Designing a nanobody against KhpA

The target was the RNA-binding protein KhpA from Actinomycetota: MRMDTAETIGTDQAASSMPSDKVADLVEYIVCGLVDDEDAVALDVTDSASDTLIEVSCAEQDAGRIIGRHGRTIKAIRTLARALGQRVGTAVEVEVLG

The starting nanobody, numbered sequentially rather than by an antibody scheme, was: EVQLLESGGGEVQPGGSLRLSCAASGFTISDYTMSWYRQAPGKQREWVSVIIEDGETFYAESVKGRFTISRDNAKNTLYLQMSSLRAEDTAVYYCAKSNDDDEFGQPSGPDYWGQGTLVTVKP

Computed backbone of the complex, before any changes:
């Protein structure tokens, strides 16, 4: 497999799916349902060979909605994200940036 | 009766450091989500940092890597260690407690606020 072919297929795979795409879609779906300002929600996904870091940015007034009382909401998001990540072959971490 | 008393504010040069304290009484700080907010002149109060009951911490992007929230449960005191201070960090800093019965983490969410302590970073 050549890098050029992989990069071309990677572009097509970015249009189709990466293992982390399902996890990022899940996290984005939940977060957008929790916040007041959906348009300010952005996910920065960093993939490595076996790990995925999802950094969630939002409007400042929405950070608490993602974190939730006693941190229960962000912990639930992480639990689901990690479970799906394990199923698709990546160890997932989710961080919230206010 | 819940009381929060901030201290440790003052004037500092850019790049300097300060440590803010919030002495709490009337409740045990480790049982609640505790946070720091700040309000610059002419601006709305904004969230800075939070420490939740299990000790996990979260930060506004503007302060991440420069500020550290912590608590001393034996002294019932919340701290904000500020380093690499910039002019835009000039504000009144508030300690806040989220009520168990209320939503937390928003500028309008915490039910109890301290009086604030002023931090001035000289231009």
């Amino acid at each position: 497999m050549r890098m050029d072919t992989a990069e071309t297929i990677g572009t097509d795979q970015a249009a189709s799916s990466m293992p982390s795409d399902k996890v990022a879609d899940l996290v984005e779906y939940i977060v957008c349902g929790l916040v007041d300002d959906e348009d300010a929600v952005a996910l920065d996904v960093t993939d490595s060979a076996s790990d995925t870091l999802i950094e969630v940015s939002c409007a400042e007034q929405d950070a608490g909605r993602i974190i939730g009382r006693h941190g229960r909401t962000i912990k639930a998001i992480r639990t689901l994200a990690r479970a799906l990540g394990q199923r698709v072959g990546t160890a997932v971490e989710v961080e919230v940036l206010g | 009766e819940v009381q929060l008393l901030e201290s440790g504010g003052g004037e500092v040069q850019p790049g300097g450091s300060l440590r803010l304290s919030c002495a709490a009484s009337g409740f045990t700080i480790s049982d609640y989500t505790m946070s720091w907010y700040r309000q610059a002149p002419g601006k709305q109060r904004e969230w800075v940092s939070v420490i939740i009951e299990d000790g996990e911490t979260f930060y506004a992007e503007s302060v991440k890597g420069r500020f550290t929230i912590s608590r001393d449960n034996a002294k019932n005191t919340l701290y904000l260690q500020m380093s690499s201070l910039r002019a835009e960090d000039t504000a009144v800093y508030y300690c806040a407690k989220s009520n168990d019965d209320d939503e937390f983490g928003q500028p309008s969410g915490p039910d109890y606020w301290g009086q604030g302590t002023l931090v001035t970073v000289k231009p």

Every structure and binding outcome here is a computed prediction, with no laboratory measurement behind it.

The first candidate made two changes in the binder's CDR2, E53D and F58H. E53 had rested against target H70 and hydrogen bonded to it, while F58 lay on target I67 and I74. The pair was predicted to diminish binding sharply relative to the starting design, and no reliable bound structure emerged. Aspartate has less reach than glutamate, and histidine is a more polar partner for isoleucines than phenylalanine, so either change could have been responsible.

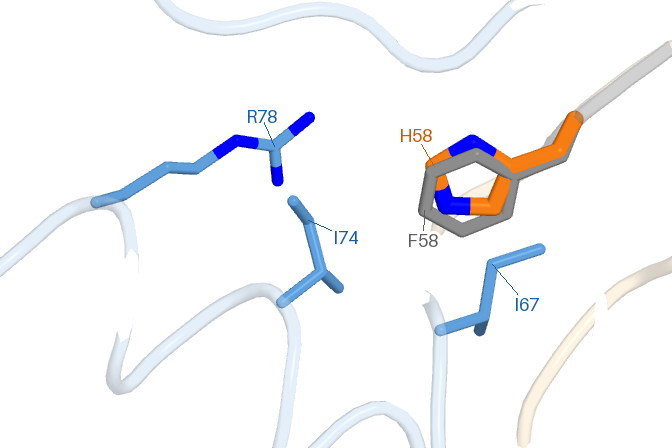
F58H overlaid on the earlier pose near target I67, I74 and R78, with the old side chain gray, the new one orange and target residues blue. In every panel, a dashed line is a polar contact in that particular model; the text counts only contacts that most of the models share.

Next came F104Q and P107L in CDR3. F104 had leaned on target I67, whereas P107 had no consistent contact with KhpA. This candidate was predicted to diminish binding, and its placement on the target was uncertain. Glutamine may have given up a useful nonpolar contact, or losing the proline may have loosened the loop.

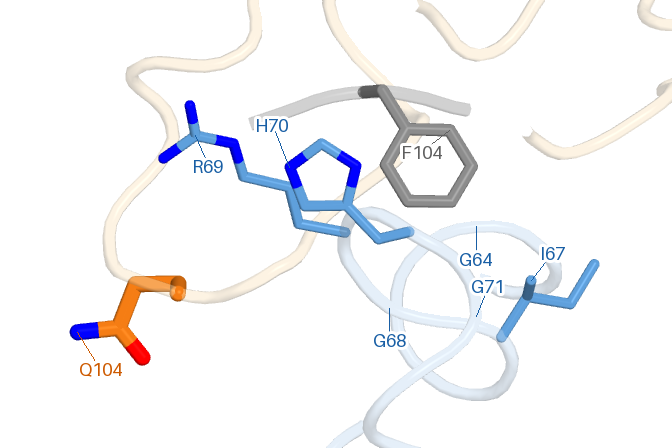
F104Q overlaid on the earlier pose, with target G64 and I67 through G71.

D31N replaced an acid with its neutral amide in CDR1, at a position that only grazed target H70. The change was predicted to diminish binding. No dependable complex was available to inspect, and so faint an original contact did not explain the result.

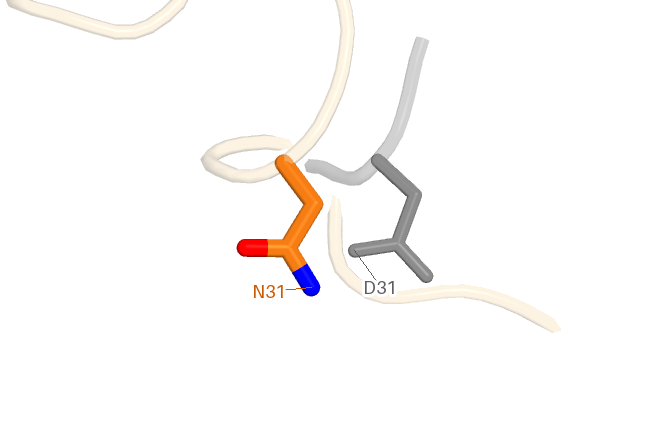
D31N, with no target residue near enough to be drawn.

Another candidate combined F58H in CDR2 with D100Y in CDR3. F58 had covered target I67 and I74, and D100 had brushed target R69 and H70. Together they were predicted to diminish binding greatly, leaving no convincing bound arrangement. Both candidates containing F58H had now fared badly, which cast suspicion on a polar ring at this hydrophobic patch, although neither tested it alone.

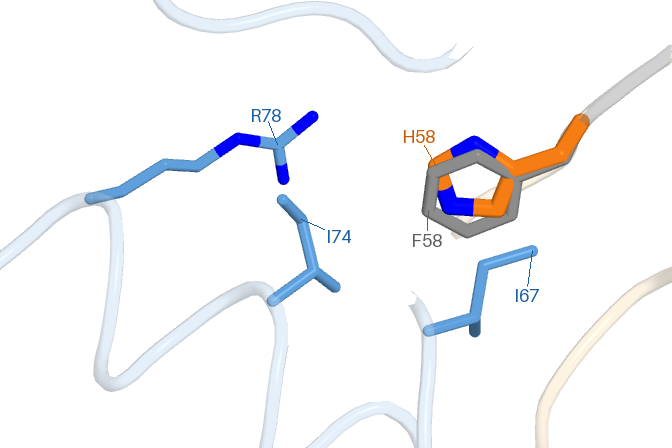
F58H placed on the earlier pose beside target I67, I74 and R78.

T33G removed the side chain of a CDR1 threonine that made only light contact with target H70. Predicted binding was severely diminished, and the binder could not be placed with confidence. Since the lost contact was so small, a plausible explanation was that threonine helped shape the binding surface and glycine left the backbone too flexible.

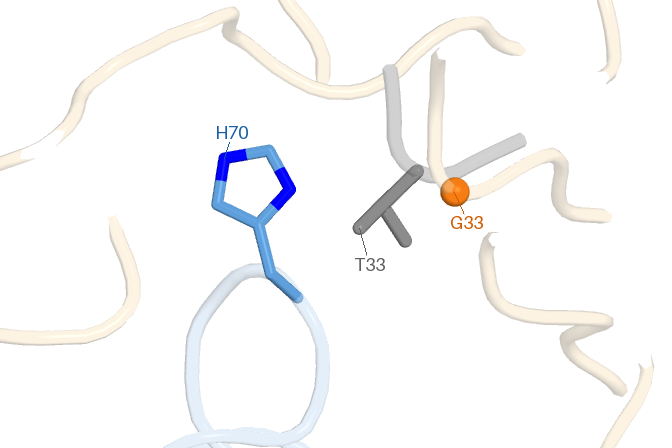
T33G beside target H70.

T33A in CDR1 was then paired with D100P in CDR3. Both original residues sat at the fringe of the interface, T33 by target H70 and D100 by target R69 and H70. The combination was predicted to diminish binding and gave no trustworthy structure. Alanine lacks threonine's hydroxyl and branching, while proline restricts the backbone, but their effects could not be separated.

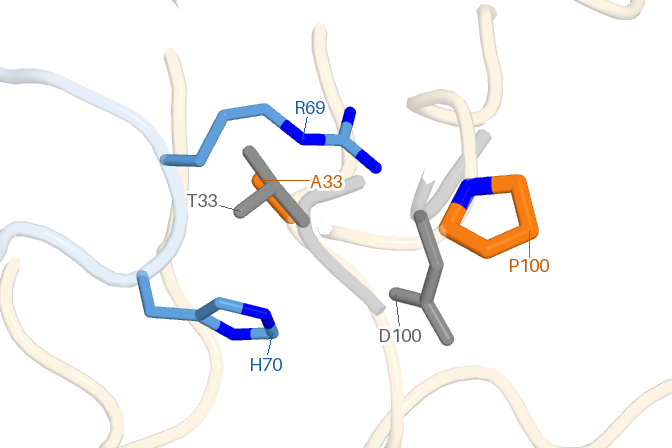
D100P and T33A with target R69 and H70.

F104K put a lysine in place of the CDR3 ring that lay against target I67. On its own, it was predicted to diminish binding by a wide margin, with the bound geometry unresolved. A positive charge probably suited this spot poorly, since I67 is nonpolar and the same stretch of the target carries R65 and R69.

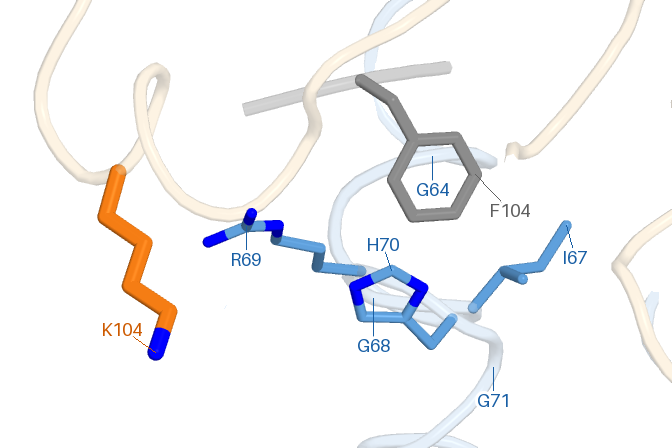
F104K overlaid on the earlier pose, with target G64 and I67 through G71.

In CDR2, D54Y exchanged an aspartate that formed a salt bridge with target K75 for a tyrosine. The prediction was for strongly diminished binding. Without a credible complex the reason remained an inference, but a neutral ring could not have preserved the charge pair and may also have been too bulky.

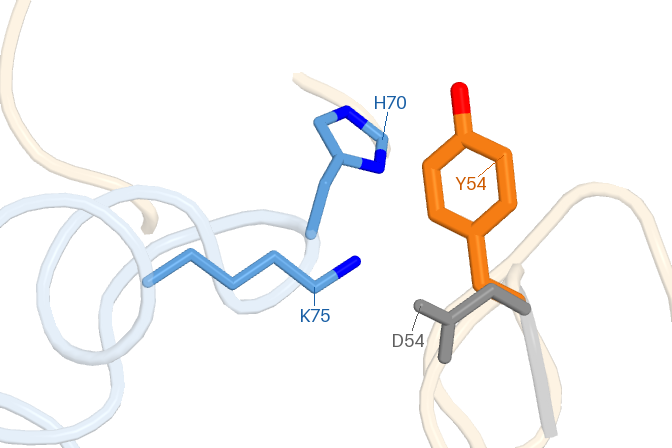
D54Y placed on the earlier pose near target H70 and K75.

F58Y added a hydroxyl to the CDR2 phenylalanine seated on target I67 and I74. It was predicted to diminish binding drastically, and no clear binding mode remained. This time position 58 had changed alone, and the result suggested a snug, nonpolar site. Burying a hydroxyl is costly when it lacks room or a hydrogen bond partner.

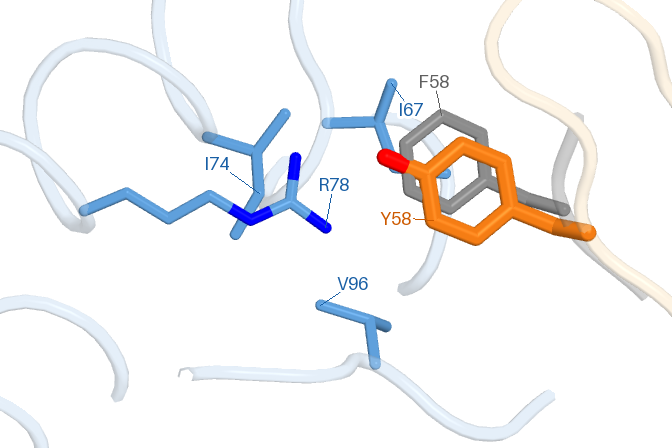
F58Y among target I67, I74, R78 and V96.

The next candidate carried D101K and F104L in CDR3. D101 had just reached target R69, and F104 had rested on target I67. These changes were predicted to diminish binding, so the starting sequence was still the best design so far. The new complex was too uncertain to interpret. Lysine might have been repelled by the arginine, or leucine might have fitted poorly where the ring had been.

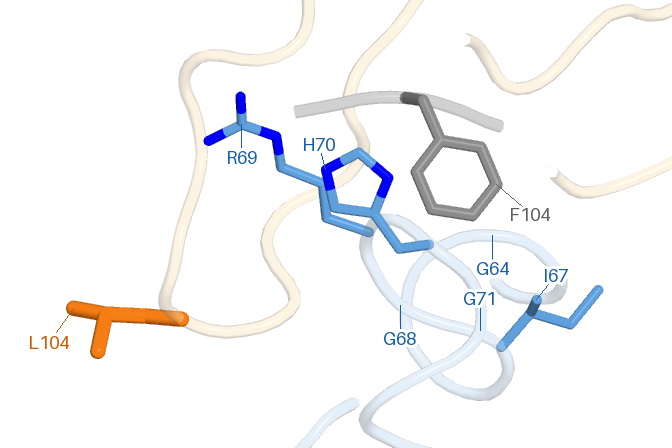
F104L overlaid on the earlier pose, with target G64 and I67 through G71.

D100S and F104I altered the same loop, where D100 had skimmed target R69 and H70 and F104 had contacted target I67. The pair was predicted to boost binding, and both changes were carried forward into the best design so far.

S100 touched target R69 only lightly, while I104 settled against target G64 and formed a hydrogen bond with it, backbone to backbone. Binder Y59 gained a similar bond to target G98, and binder D101 now lay against target R69 and bonded to the backbone of target H70. Binder E53 lost its close packing with that histidine but kept its hydrogen bond. Such scattered effects suggested that the binder had reseated itself, though neither change could be credited alone.

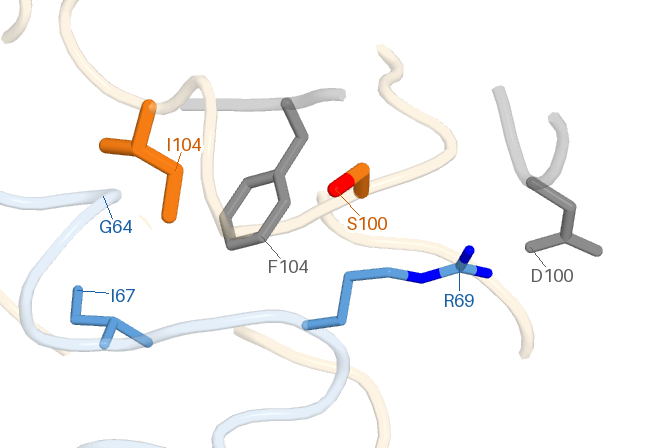
F104I and D100S with target G64, I67 and R69, the old binder overlaid on the new pose.

On that background, D101A trimmed a CDR3 aspartate that touched target I67, R69 and H70 and hydrogen bonded to the backbone of target H70 and G71. Predicted binding was boosted, making D100S, D101A and F104I together the best design so far.

A101 kept only the contact with target I67, but its neighbors gained. Binder S100 now pressed against target R69 and bonded to the backbone of target H70, and binder D102 formed a salt bridge with R69. A small methyl group probably suited the isoleucine while letting the adjacent polar residues find partners. A residue with many contacts was therefore not necessarily the best one for its loop.

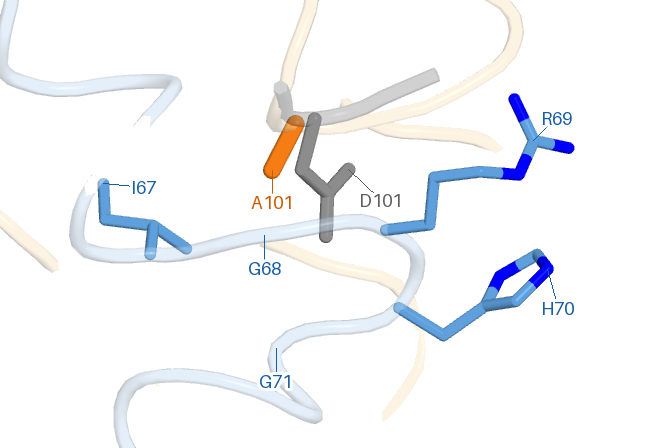
D101A with target I67, G68, R69, H70 and G71.

D54A in CDR2 and Q106K in CDR3 followed. D54 had paired with target K75, while Q106 had hydrogen bonded to target R65 and the backbone of target Q61. Against the best design so far, they were predicted to diminish binding substantially. A54 held no lasting contact, and K106 merely grazed R65. The salt bridge from binder K64 to target E95 also disappeared, as did the bond from binder S100 to target H70. Removing a charge pair and setting a lysine beside an arginine were both plausible causes.

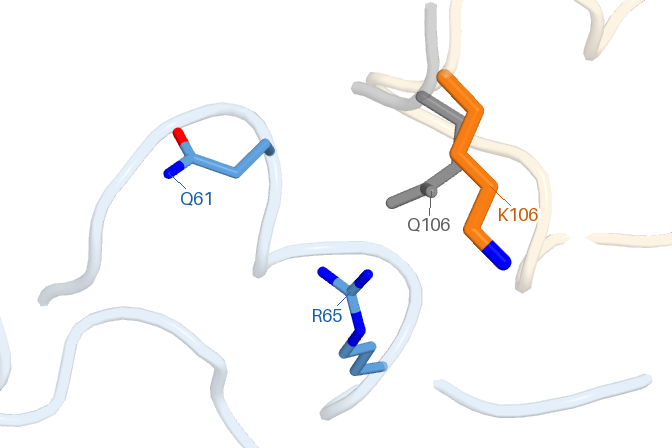
Q106K beside target Q61 and R65.

E53S and S100W changed two residues that shared target H70. E53 in CDR2 had hydrogen bonded to it, and S100 in CDR3 had bonded to its backbone while touching target R69. This candidate was predicted to diminish binding heavily and yielded no reliable complex. Serine may have been too short at 53, or tryptophan too large at 100.

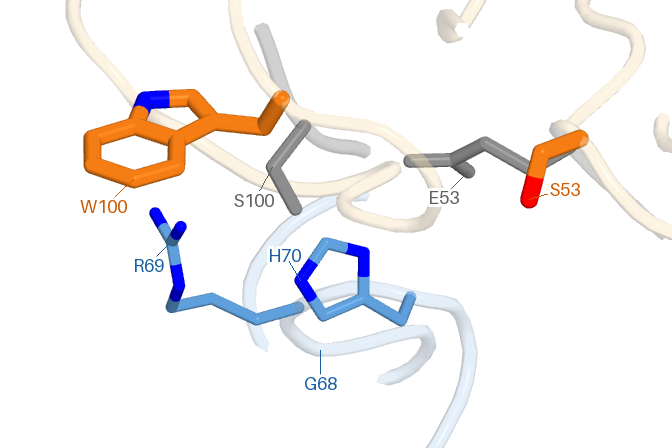
S100W and E53S overlaid on the earlier pose near target G68, R69 and H70.

G105T gave a side chain to a CDR3 glycine that had lightly touched target E60 and Q61. Binding was predicted to be much diminished. The threonine made only glancing contacts with target Q61, G64 and R65. Meanwhile, binder K64 lost its salt bridge to target E95, binder S100 its bond to target H70, and binder D102 its contact with target G68. Glycine's small size or backbone freedom probably let the loop sit properly.

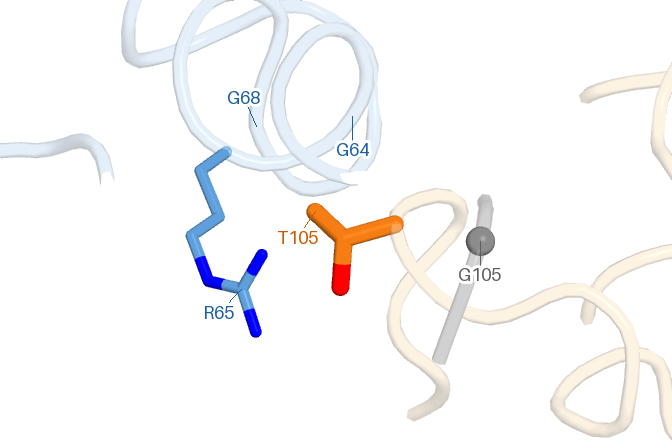
G105T with target G64, R65 and G68, the old binder overlaid on the new pose.

I104L swapped one isomer for another at the CDR3 position whose backbone bonded to that of target G64. The swap was predicted to diminish binding steeply, and the binder's position became uncertain. Leucine has the same backbone groups, so the contact alone did not explain this. Isoleucine's branching next to the backbone may have favored a loop shape that leucine did not.

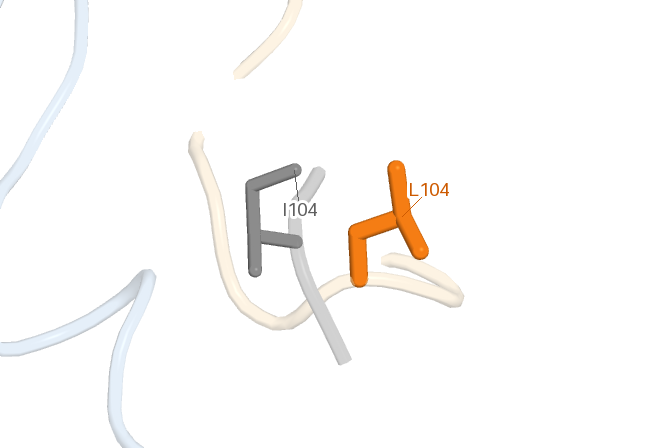
I104L, with no target residue close enough to appear.

Y59V in CDR2 was combined with G105Y in CDR3. Y59 had shared a backbone hydrogen bond with target G98, and G105 had brushed target E60 and Q61. Greatly diminished binding was predicted, with no dependable bound structure. That agreed with the idea that position 105 needed glycine, although replacing Y59 could also have disturbed its strand.

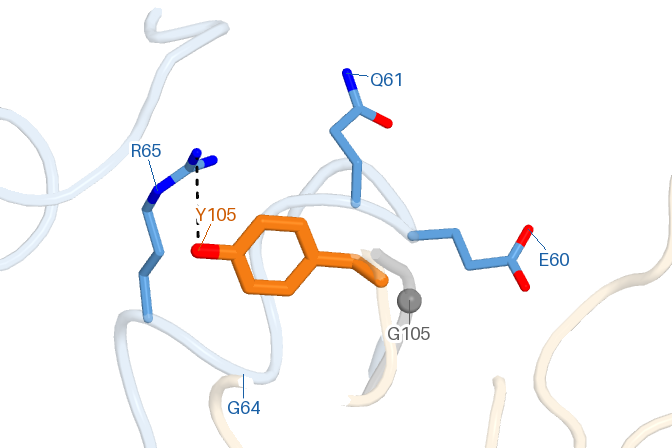
G105Y with target E60, Q61, G64 and R65.

F58I and A101N replaced two residues that both met target I67, from CDR2 and CDR3 respectively. F58 also reached target I74 and V96 in this background. The changes were predicted to diminish binding sharply, and no firm placement was found. Isoleucine may have covered the patch less well than a flat ring, while asparagine returned an aspartate-sized polar group to a position where alanine had done better.

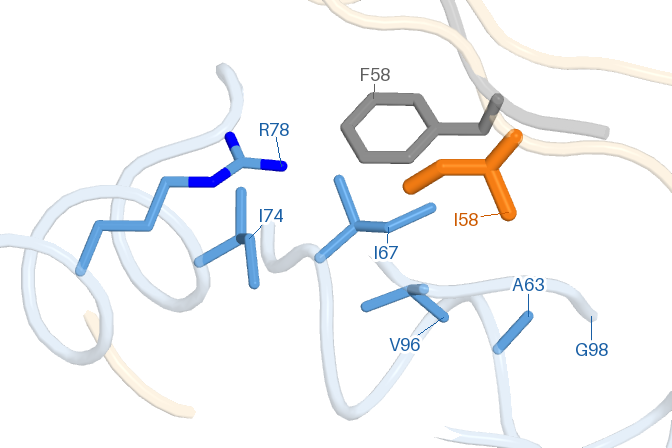
F58I among target A63, I67, I74, R78, V96 and G98.

S100P put proline in place of the CDR3 serine that lay against target R69 and bonded to the backbone of target H70. It was predicted to diminish binding severely. P100 made no consistent target contact, binder D102 lost both its packing and its salt bridge with target R69, and binder Q106 lost its hydrogen bond to target R65. Proline has neither a hydroxyl nor a backbone NH to donate, and its rigidity probably displaced the rest of the loop.

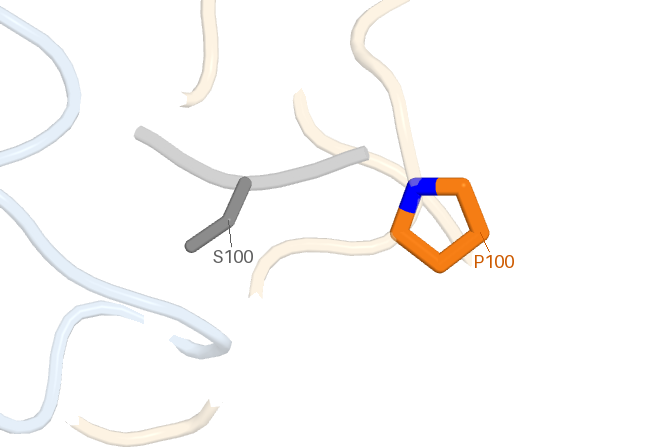
S100P, with the old binder overlaid on the new pose and no target residue near enough to be drawn.

The best design overall carried D100S, D101A and F104I, which together were predicted to boost binding greatly over the start: EVQLLESGGGEVQPGGSLRLSCAASGFTISDYTMSWYRQAPGKQREWVSVIIEDGETFYAESVKGRFTISRDNAKNTLYLQMSSLRAEDTAVYYCAKSNSADEIGQPSGPDYWGQGTLVTVKP

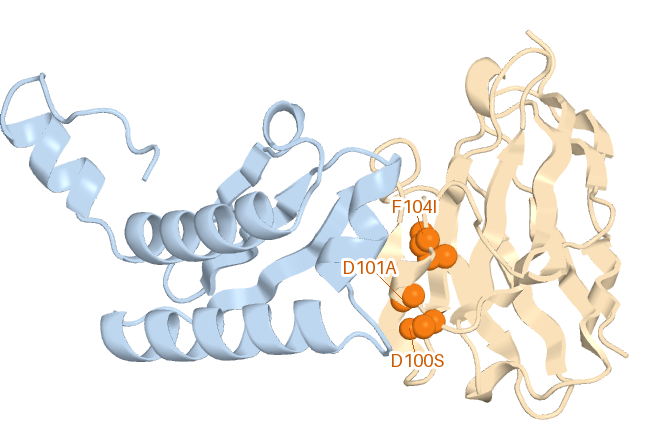
The whole final complex, with the target pale blue, the binder pale orange and the side chains that differ from the start as orange spheres.

The final interface was modelled with moderate confidence. For the target's hydrophobic patch of I67, I74 and V96, the predictions favored phenylalanine at binder position 58, with a small alanine at 101 also meeting I67. Around it, the favored design set acids against the target's basic residues: binder D54 with target K75, binder E56 with target R78, and binder D102 with target R69. Binder E53 hydrogen bonded to target H70, and binder Q106 to target Q61 and R65. Of these polar positions, only 54 was changed in isolation.

The framework also took part, though its residues were never varied. Binder W47 lay on target E60, A63 and G98, binder K64 paired with target E55 and E95, and binder E61 joined CDR2's Y59 in bonding to the backbone of target G98.

In CDR3, the predictions favored residues that appeared to let the loop follow the target's backbone: serine at 100, alanine at 101, isoleucine at 104 and glycine at 105. They argued against proline at 100, lysine or leucine at 104, added bulk at 105, a hydroxyl on the ring at 58, and giving up the acid at 54. They also favored keeping binder D31 and T33, even though both made only faint contact with KhpA.